User: The target is a DUF3199 family protein from Eubacteriales: MADRPWVTPEEVKEYSEIPAVQQRSDARLTVDIARAEQYVITYTHNSFKEGDLPQAVKTAVLILAEAYGHNSAIAAREVKSETFDDYSYTAETSQISIEALDLAALLDDYVKAEPRNGVTLRMRKL

The starting nanobody is: QVQLVESGGGLVQAGGSLRLSCAASGFTFSLNSMRWYRQAPGKEREWVAAISPINNRTYYADSVKGRFTISRDNAKNTVYLQMNSLKPEDTAVYYCNVVIYDGTPSSSKYWGQGTQVTVSA

The two are predicted to dock like this:
């Protein structure tokens, strides 16, 4: 049984090569992790309460938490940009698109096979 | 058991190129970031490049951007470092690294034995 949180702030910091994420507080990373977990649960219709957490799902949460943390740091700088010149972010100045993360490769095997809402043209079954 | 084995090092003239390889085993290669580090004589080991799992975001130390390219082949469980426009200051032992997040509070870090790169002036 996989209890939340599925990853720790320390694991996200060790995972990431983005300085803004590496320097991000544990409290803020805890929120990013919760958002990442909710995204996975929504995507898969699976809360992973039975059995061990798949490594692919843990990897997806690490990738998502990094992206959320990075995007939040970028947004905070834009709000406060007139008050400082932040050289520490020169290589990481744009938002990370969740679609560009290619999470389907990690998560599609774990999508529960059941009908989705009223849309009849497409089902995500693996 | 996790194993990382680097190869492809050697002696090259400044301006030349080398391609390093790191063959990996004992873990699910496609699910983990792979990294290159280097250690020059008398210096601390320093990070060089990283490639994320699955796709494909690559990261470089400022000193190597535009000259080095990290890539991976998940079918062969191998990560590569293409090193172009080599300079004498690139002389170092190059190490492959993985950090595995296996459900414990602390991560496990694994290192290869290293491969020597020597760039003559």
């Amino acid at each position: 049984m996989a209890d939340r949180p599925w990853v720790t702030p320390e694991e996200v910091k060790e995972y990431s090569e983005i300085p803004a994420v590496q320097q991000r507080s544990d409290a803020r990373l805890t929120v990013d992790i919760a958002r990442a977990e909710q995204y996975v649960i929504t995507y898969t219709h699976n809360s992973f309460k039975e059995g061990d957490l798949p490594q692919a799902v843990k990897t997806a949460v690490l990738i998502l938490a990094e992206a959320y943390g990075h995007n939040s740091a970028i947004a905070a700088r834009e709000v406060k940009s007139e008050t400082f010149d932040d050289y520490s972010y020169t290589a990481e100045t744009s938002q990370i698109s969740i679609e560009a993360l290619d999470l389907a490769a990690l998560l599609d095997d774990y999508v529960k096979a059941e009908p989705r809402n009223g849309v009849t043209l497409r089902m995500r079954k693996l | 058991q996790v194993q990382l084995v680097e190869s492809g090092g050697g002696l090259v003239q400044a301006g030349g190129s080398l391609r390093l390889s790191c063959a990996a085993s004992g873990f699910t290669f496609s699910l983990n970031s792979m990294r290159w580090y280097r250690q020059a004589p008398g210096k601390e080991r320093e990070w060089v490049a990283a490639i994320s799992p699955i796709n494909n975001r690559t990261y470089y130390a400022d000193s190597v951007k535009g000259r080095f390219t990290i890539s991976r082949d998940n079918a062969k469980n191998t990560v590569y470092l293409q090193m172009n426009s080599l300079k004498p200051e690139d002389t170092a032992v190059y190490y492959c690294n993985v950090v595995i997040y296996d459900g414990t509070p602390s991560s496990s870090k694994y290192w290869g034995q290293g491969t020597q790169v020597t760039v003559s002036a």

Expert: All structures and binding changes here are computed predictions, not measurements.

User: Numbering each chain sequentially, is the nanobody variant with p.Tyr59Phe and p.Ser107Asn a weaker or stronger partner?

Expert: Weaker, the prediction says. Originally, framework-adjacent Tyr59 in CDR2 rests against target Glu17, and CDR3 Ser107 hydrogen-bonds to target Glu14. Losing either hydroxyl near these acids might hurt, but the variant has no reliable placement to check.

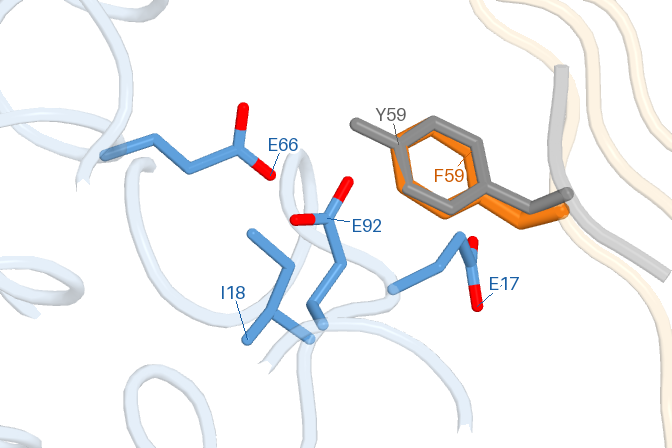
The p.Tyr59Phe site near target Glu17 and Ile18, with old side chains gray, new ones orange and target residues blue. Dashes in these pictures mark polar contacts in a single prediction; the discussion ignores those that don't recur across predictions.

User: Do p.Leu31Asn, p.Ser52Val, p.Pro53Val and p.Tyr101Trp outperform the start?

Expert: No, they are predicted to underperform badly, with no dependable pose. Originally, CDR1 Leu31 lies against target Gln55 and Ala56, Pro53 against target Tyr15 and Thr59, and CDR3 Tyr101 among target Glu11, Tyr15, Lys58 and Leu62. Polar asparagine or bulky tryptophan could disrupt that packing.

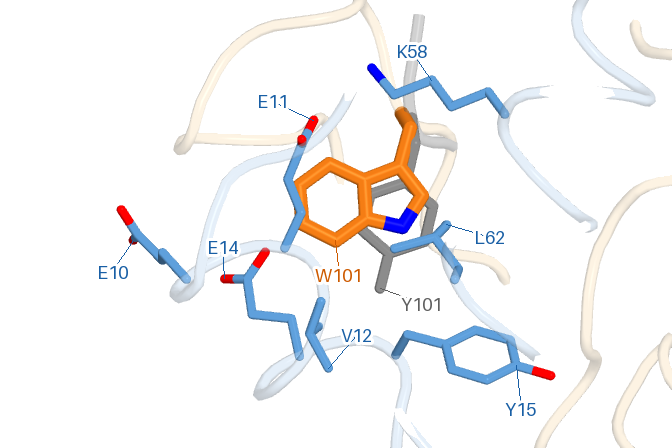
p.Tyr101Trp overlaid on the earlier pose, near target Tyr15, Lys58 and Leu62.

User: Any binding penalty from p.Asn55Gly with p.Tyr101Phe?

Expert: Yes, a large predicted penalty. CDR2 Asn55 only grazes target Ala100 and Leu101, while phenylalanine lacks the hydroxyl with which Tyr101 can hydrogen-bond to the target's Tyr15 backbone. The complex is too uncertain to blame either mutation.

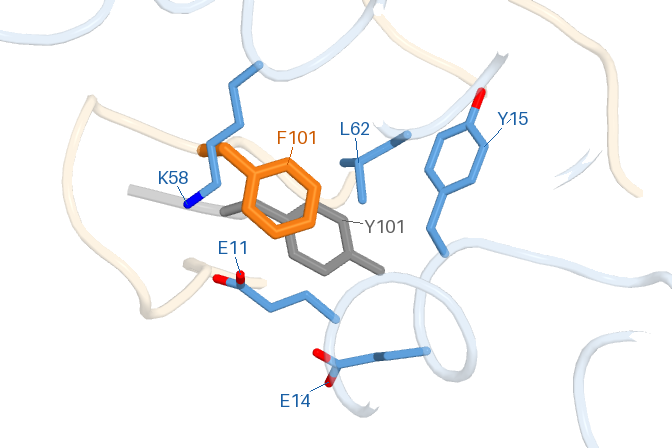
The p.Tyr101Phe site with target Glu11, Tyr15 and Leu62.

User: Do p.Ser33Pro, p.Asn55Gly, p.Arg57Thr and p.Tyr101Phe improve complementarity?

Expert: No, modelled binding worsens sharply, again without a credible pose. Threonine cannot keep Arg57's salt bridge to target Glu66, and proline may strain CDR1, but the previous pair fares poorly even without them.

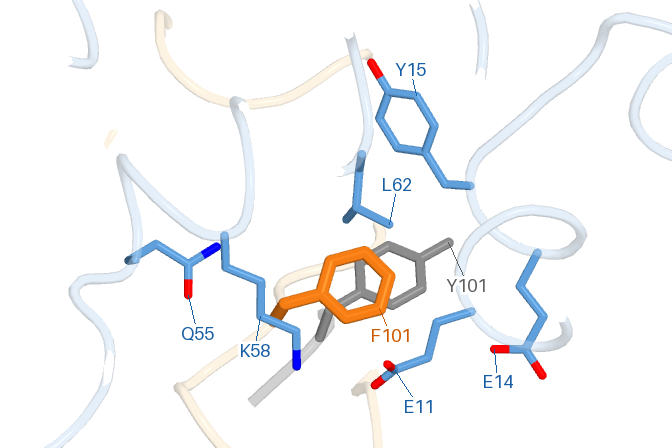
The p.Tyr101Phe site with target Tyr15, Gln55 and Lys58.

User: Are p.Ala50Val, p.Ser52Thr, p.Ile54Lys and p.Thr104Ser weakening or strengthening?

Expert: Strongly weakening, by prediction, and the placement is unresolved. In the starting CDR2, Ala50 meets target Glu17 and Ile54 meets target Leu106. A charged lysine plausibly suits that leucine poorly, and valine may crowd the glutamate.

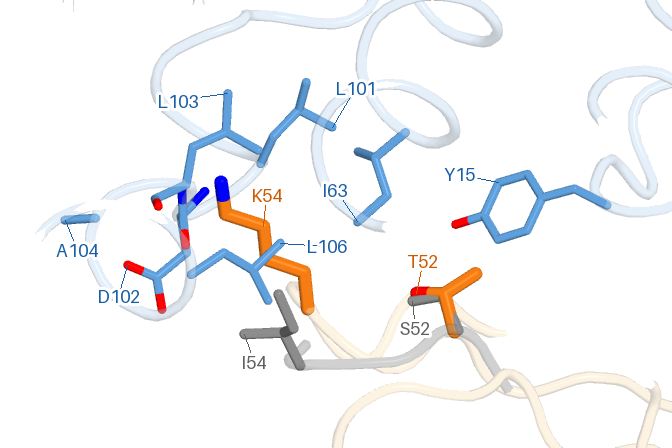
p.Ile54Lys and p.Ser52Thr overlaid on the earlier pose, near target Tyr15 and Leu106.

User: Does p.Ile54Leu with p.Tyr101Phe outperform the start?

Expert: Yes, by a wide predicted margin, making this the current lead. Leu54 keeps the hydrophobic contact with target Leu106. Phe101 gives up the backbone hydrogen bond and the packing on target Lys58, but lies against target Glu11, Glu14, Tyr15 and Leu62. Binder Val99 also gains contact with that Glu14. The hydroxyl seems dispensable here, though neither mutation earns sole credit.

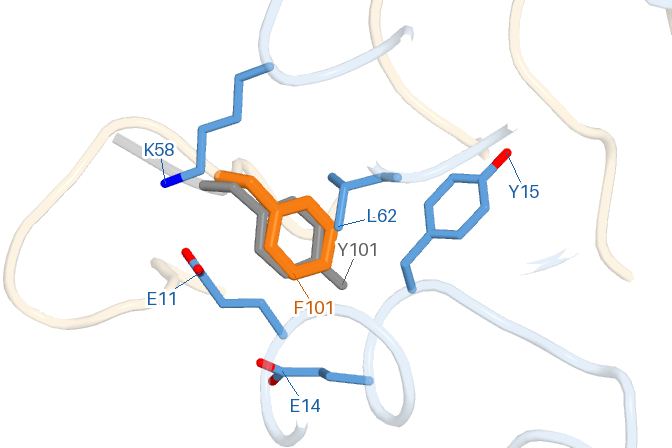
The p.Tyr101Phe site among target Glu11, Glu14, Tyr15 and Leu62.

User: Any penalty from adding p.Phe101Leu, p.Gly103Glu and p.Ser107Thr?

Expert: Yes, a heavy computed one, with no trustworthy pose. Leucine removes the flat ring against target Tyr15 and Leu62, glutamate adds negative charge near target Glu11, and threonine may disturb the hydrogen bond to target Glu14. Any could contribute.

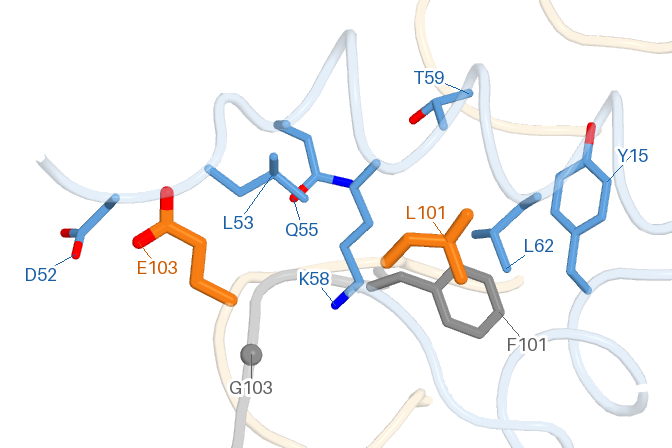
p.Phe101Leu and p.Gly103Glu with target Tyr15, Lys58 and Leu62.

User: Do p.Asn55Asp, p.Tyr59Trp and p.Ser106Leu improve the fit?

Expert: No, expected binding falls steeply, and no clear arrangement emerges. The lead's Tyr59 sits against target Glu17 and Ile18, where tryptophan may be too large. Leucine also puts a greasy group where Ser106 skims target Glu11 and Lys58.

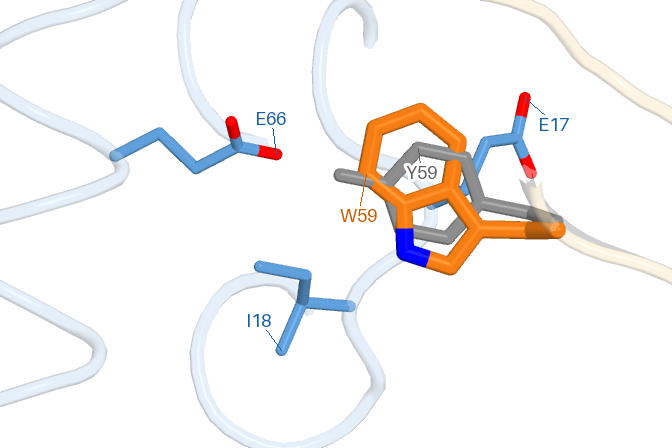
p.Tyr59Trp overlaid on the earlier pose, near target Glu17 and Ile18.

User: Is the variant with p.Ser33Pro, p.Leu54Ile, p.Asn55Gly and p.Val99Ala weaker or stronger?

Expert: Much weaker in the prediction, and not reliably placed. It reverses the lead's change beside target Leu106 and trims Val99, which contacts target Glu14. Lost packing is plausible, as is loop strain from proline.

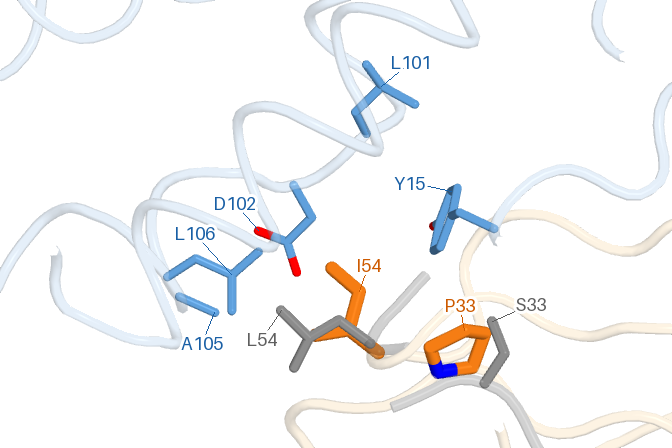
p.Leu54Ile and p.Ser33Pro with target Tyr15, Ala105 and Leu106.

User: Do p.Thr28Ser, p.Ser52Val, p.Leu54Ala and p.Phe101His outperform the current lead?

Expert: No, they are predicted to underperform, and the nanobody docks differently. Ala54 loses target Leu106, while His101 leaves the patch around target Tyr15 to hydrogen-bond with target Asp108. Val52 now meets target Asp102. These new contacts apparently cannot replace the hydrophobic ones.

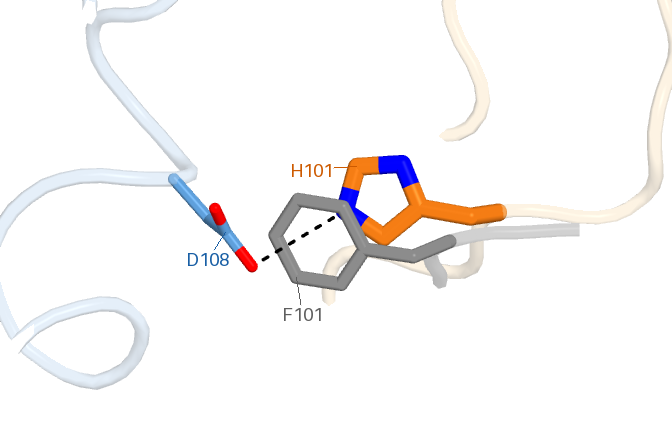
p.Phe101His beside target Asp108, with the old binder overlaid on the new pose.

User: Any penalty from p.Val99Asn with p.Phe101Lys?

Expert: Yes, a severe predicted penalty, without a convincing pose. Lysine might seem suited to target Glu11 and Glu14, but Phe101 also covers target Tyr15 and Leu62. Making both CDR3 positions polar probably sacrifices needed packing.

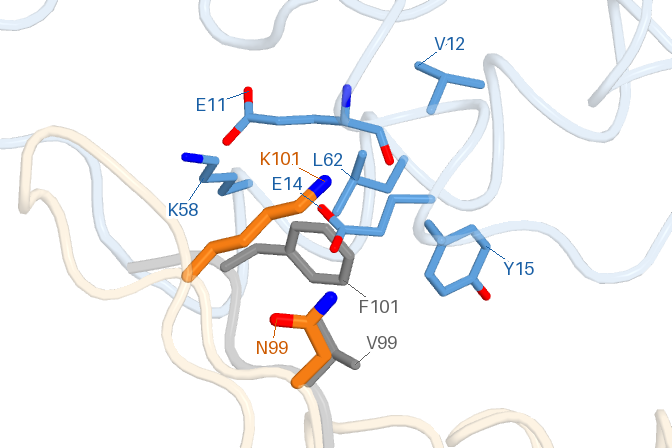
p.Phe101Lys and p.Val99Asn overlaid on the earlier pose, near target Glu11, Glu14 and Tyr15.

User: Do p.Asn32Pro and p.Ala50Tyr improve complementarity?

Expert: No, computed binding is far worse, and the docking is uncertain. Ala50 already touches target Glu17, so tyrosine may not fit. Proline could also distort CDR1 where Asn32 brushes target Gln55.

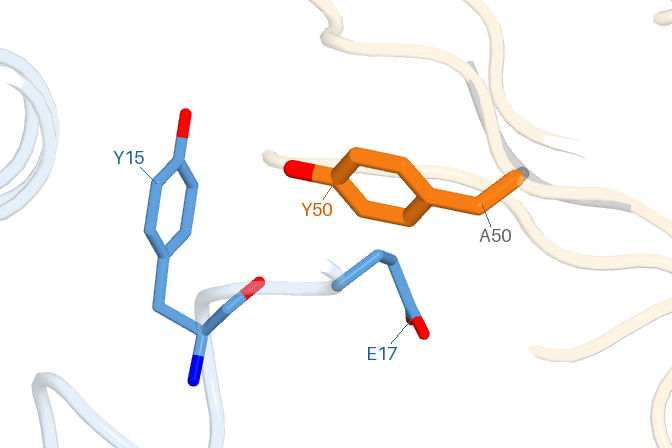
p.Ala50Tyr overlaid on the earlier pose, near target Tyr15 and Glu17.

User: Do p.Ser33Ala, p.Gly103Ser, p.Pro105His and p.Ser106Thr make a weaker or stronger partner?

Expert: Stronger, according to the prediction, so this becomes the current lead. Pro105 has no lasting target contact, whereas His105 nestles against target Trp6, Thr8 and Glu11, hydrogen-bonding to the last. Binder Asp102 gains a backbone hydrogen bond to target Lys58, and binder Arg35 adds packing on target Glu17. The other mutated residues stay marginal, so histidine's polar ring is the likeliest contributor, though it is not tested alone.

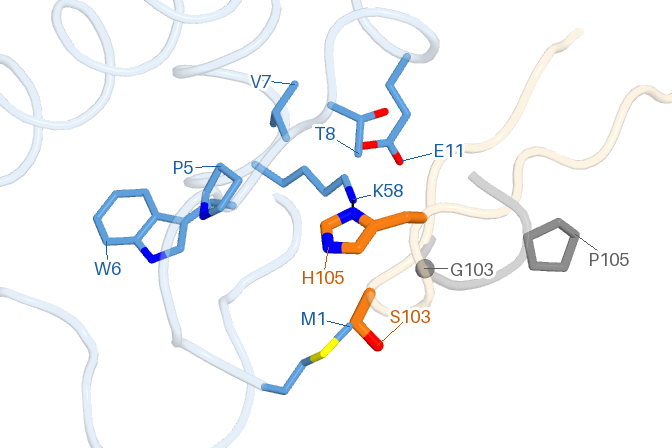
p.Pro105His and p.Gly103Ser near target Trp6, Thr8, Glu11 and Lys58, with the old binder overlaid on the new pose.

User: Do p.Leu31Val, p.Ser52Ala, p.Arg57Gln and p.Asp102Leu outperform that lead?

Expert: No, the modelled variant underperforms. Val31 keeps leucine's contacts and adds target Leu106, and Leu102 retains the backbone bond to target Lys58. However, Gln57 loses arginine's packing, which in this lead is on target Ile96. Ala52 drops a faint touch on target Tyr15, and Arg35 stops packing on target Glu17. Those losses may outweigh the gain.

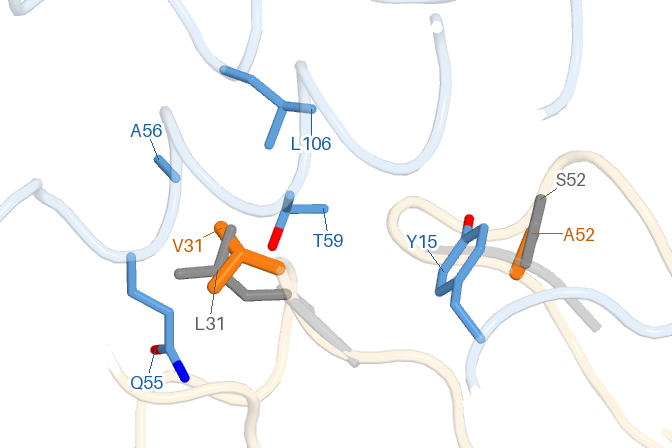
p.Leu31Val and p.Ser52Ala with target Tyr15, Gln55, Ala56 and Leu106.

User: Any penalty from p.Asn32His, p.Asn55Gly and p.Asp102Gly?

Expert: None; the prediction is a bonus, and this becomes the current lead. His32 rests against target Gln55, which asparagine only skims, perhaps thanks to its broader ring. Gly102 keeps the bond to target Lys58, which needs only backbone. Position 55 has no steady contact before or after, so glycine is tolerated here despite appearing in earlier weaker variants.

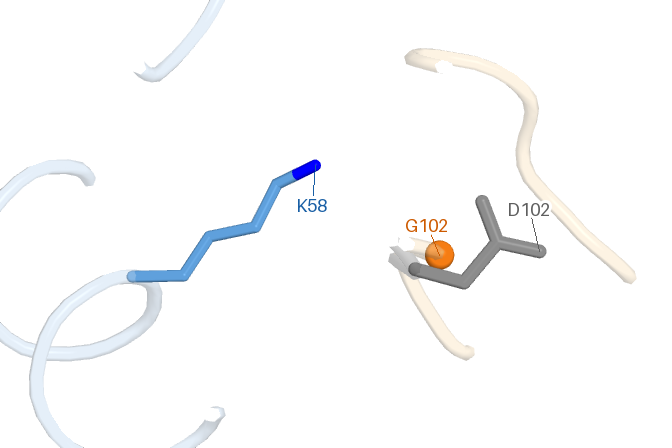
The p.Asp102Gly site beside target Lys58.

User: Which design is best overall?

Expert: This last lead, with a confidently modelled interface and far better predicted binding than the start. It combines p.Asn32His, p.Ser33Ala, p.Ile54Leu, p.Asn55Gly, p.Tyr101Phe, p.Asp102Gly, p.Gly103Ser, p.Pro105His and p.Ser106Thr: QVQLVESGGGLVQAGGSLRLSCAASGFTFSLHAMRWYRQAPGKEREWVAAISPLGNRTYYADSVKGRFTISRDNAKNTVYLQMNSLKPEDTAVYYCNVVIFGSTHTSSKYWGQGTQVTVSA

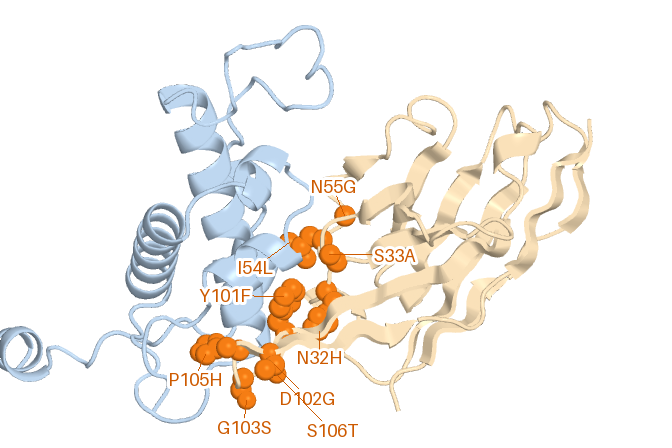
The final complex, with the target pale blue, the binder pale orange and side chains differing from the start as orange spheres.

User: What does this target want from a binder?

Expert: The predictions favor nonpolar packing surrounded by polar contacts. Binder Phe101 covers target Glu11, Glu14, Tyr15 and Leu62, supported by Val99. Binder Leu54 meets target Ala105 and Leu106, Pro53 meets target Tyr15, Thr59 and Ile63, and Leu31 meets target Gln55 and Ala56.

Around these, the favored binder offers Arg35's positive charge, small Ala50 and aromatic Tyr59 to target Glu17, Ser107's hydroxyl to target Glu14, and Arg57's long side chain to target Ile96. Histidines at binder positions 32 and 105 extend the interface to target Gln55 and Trp6.

The predictions disfavor variants with charge or much less bulk at binder position 54, anything but phenylalanine or tyrosine among the residues tried at 101, larger residues at 50 or 59, and proline at 32 or 33. Every mutation is tested in combination, so these remain inferences.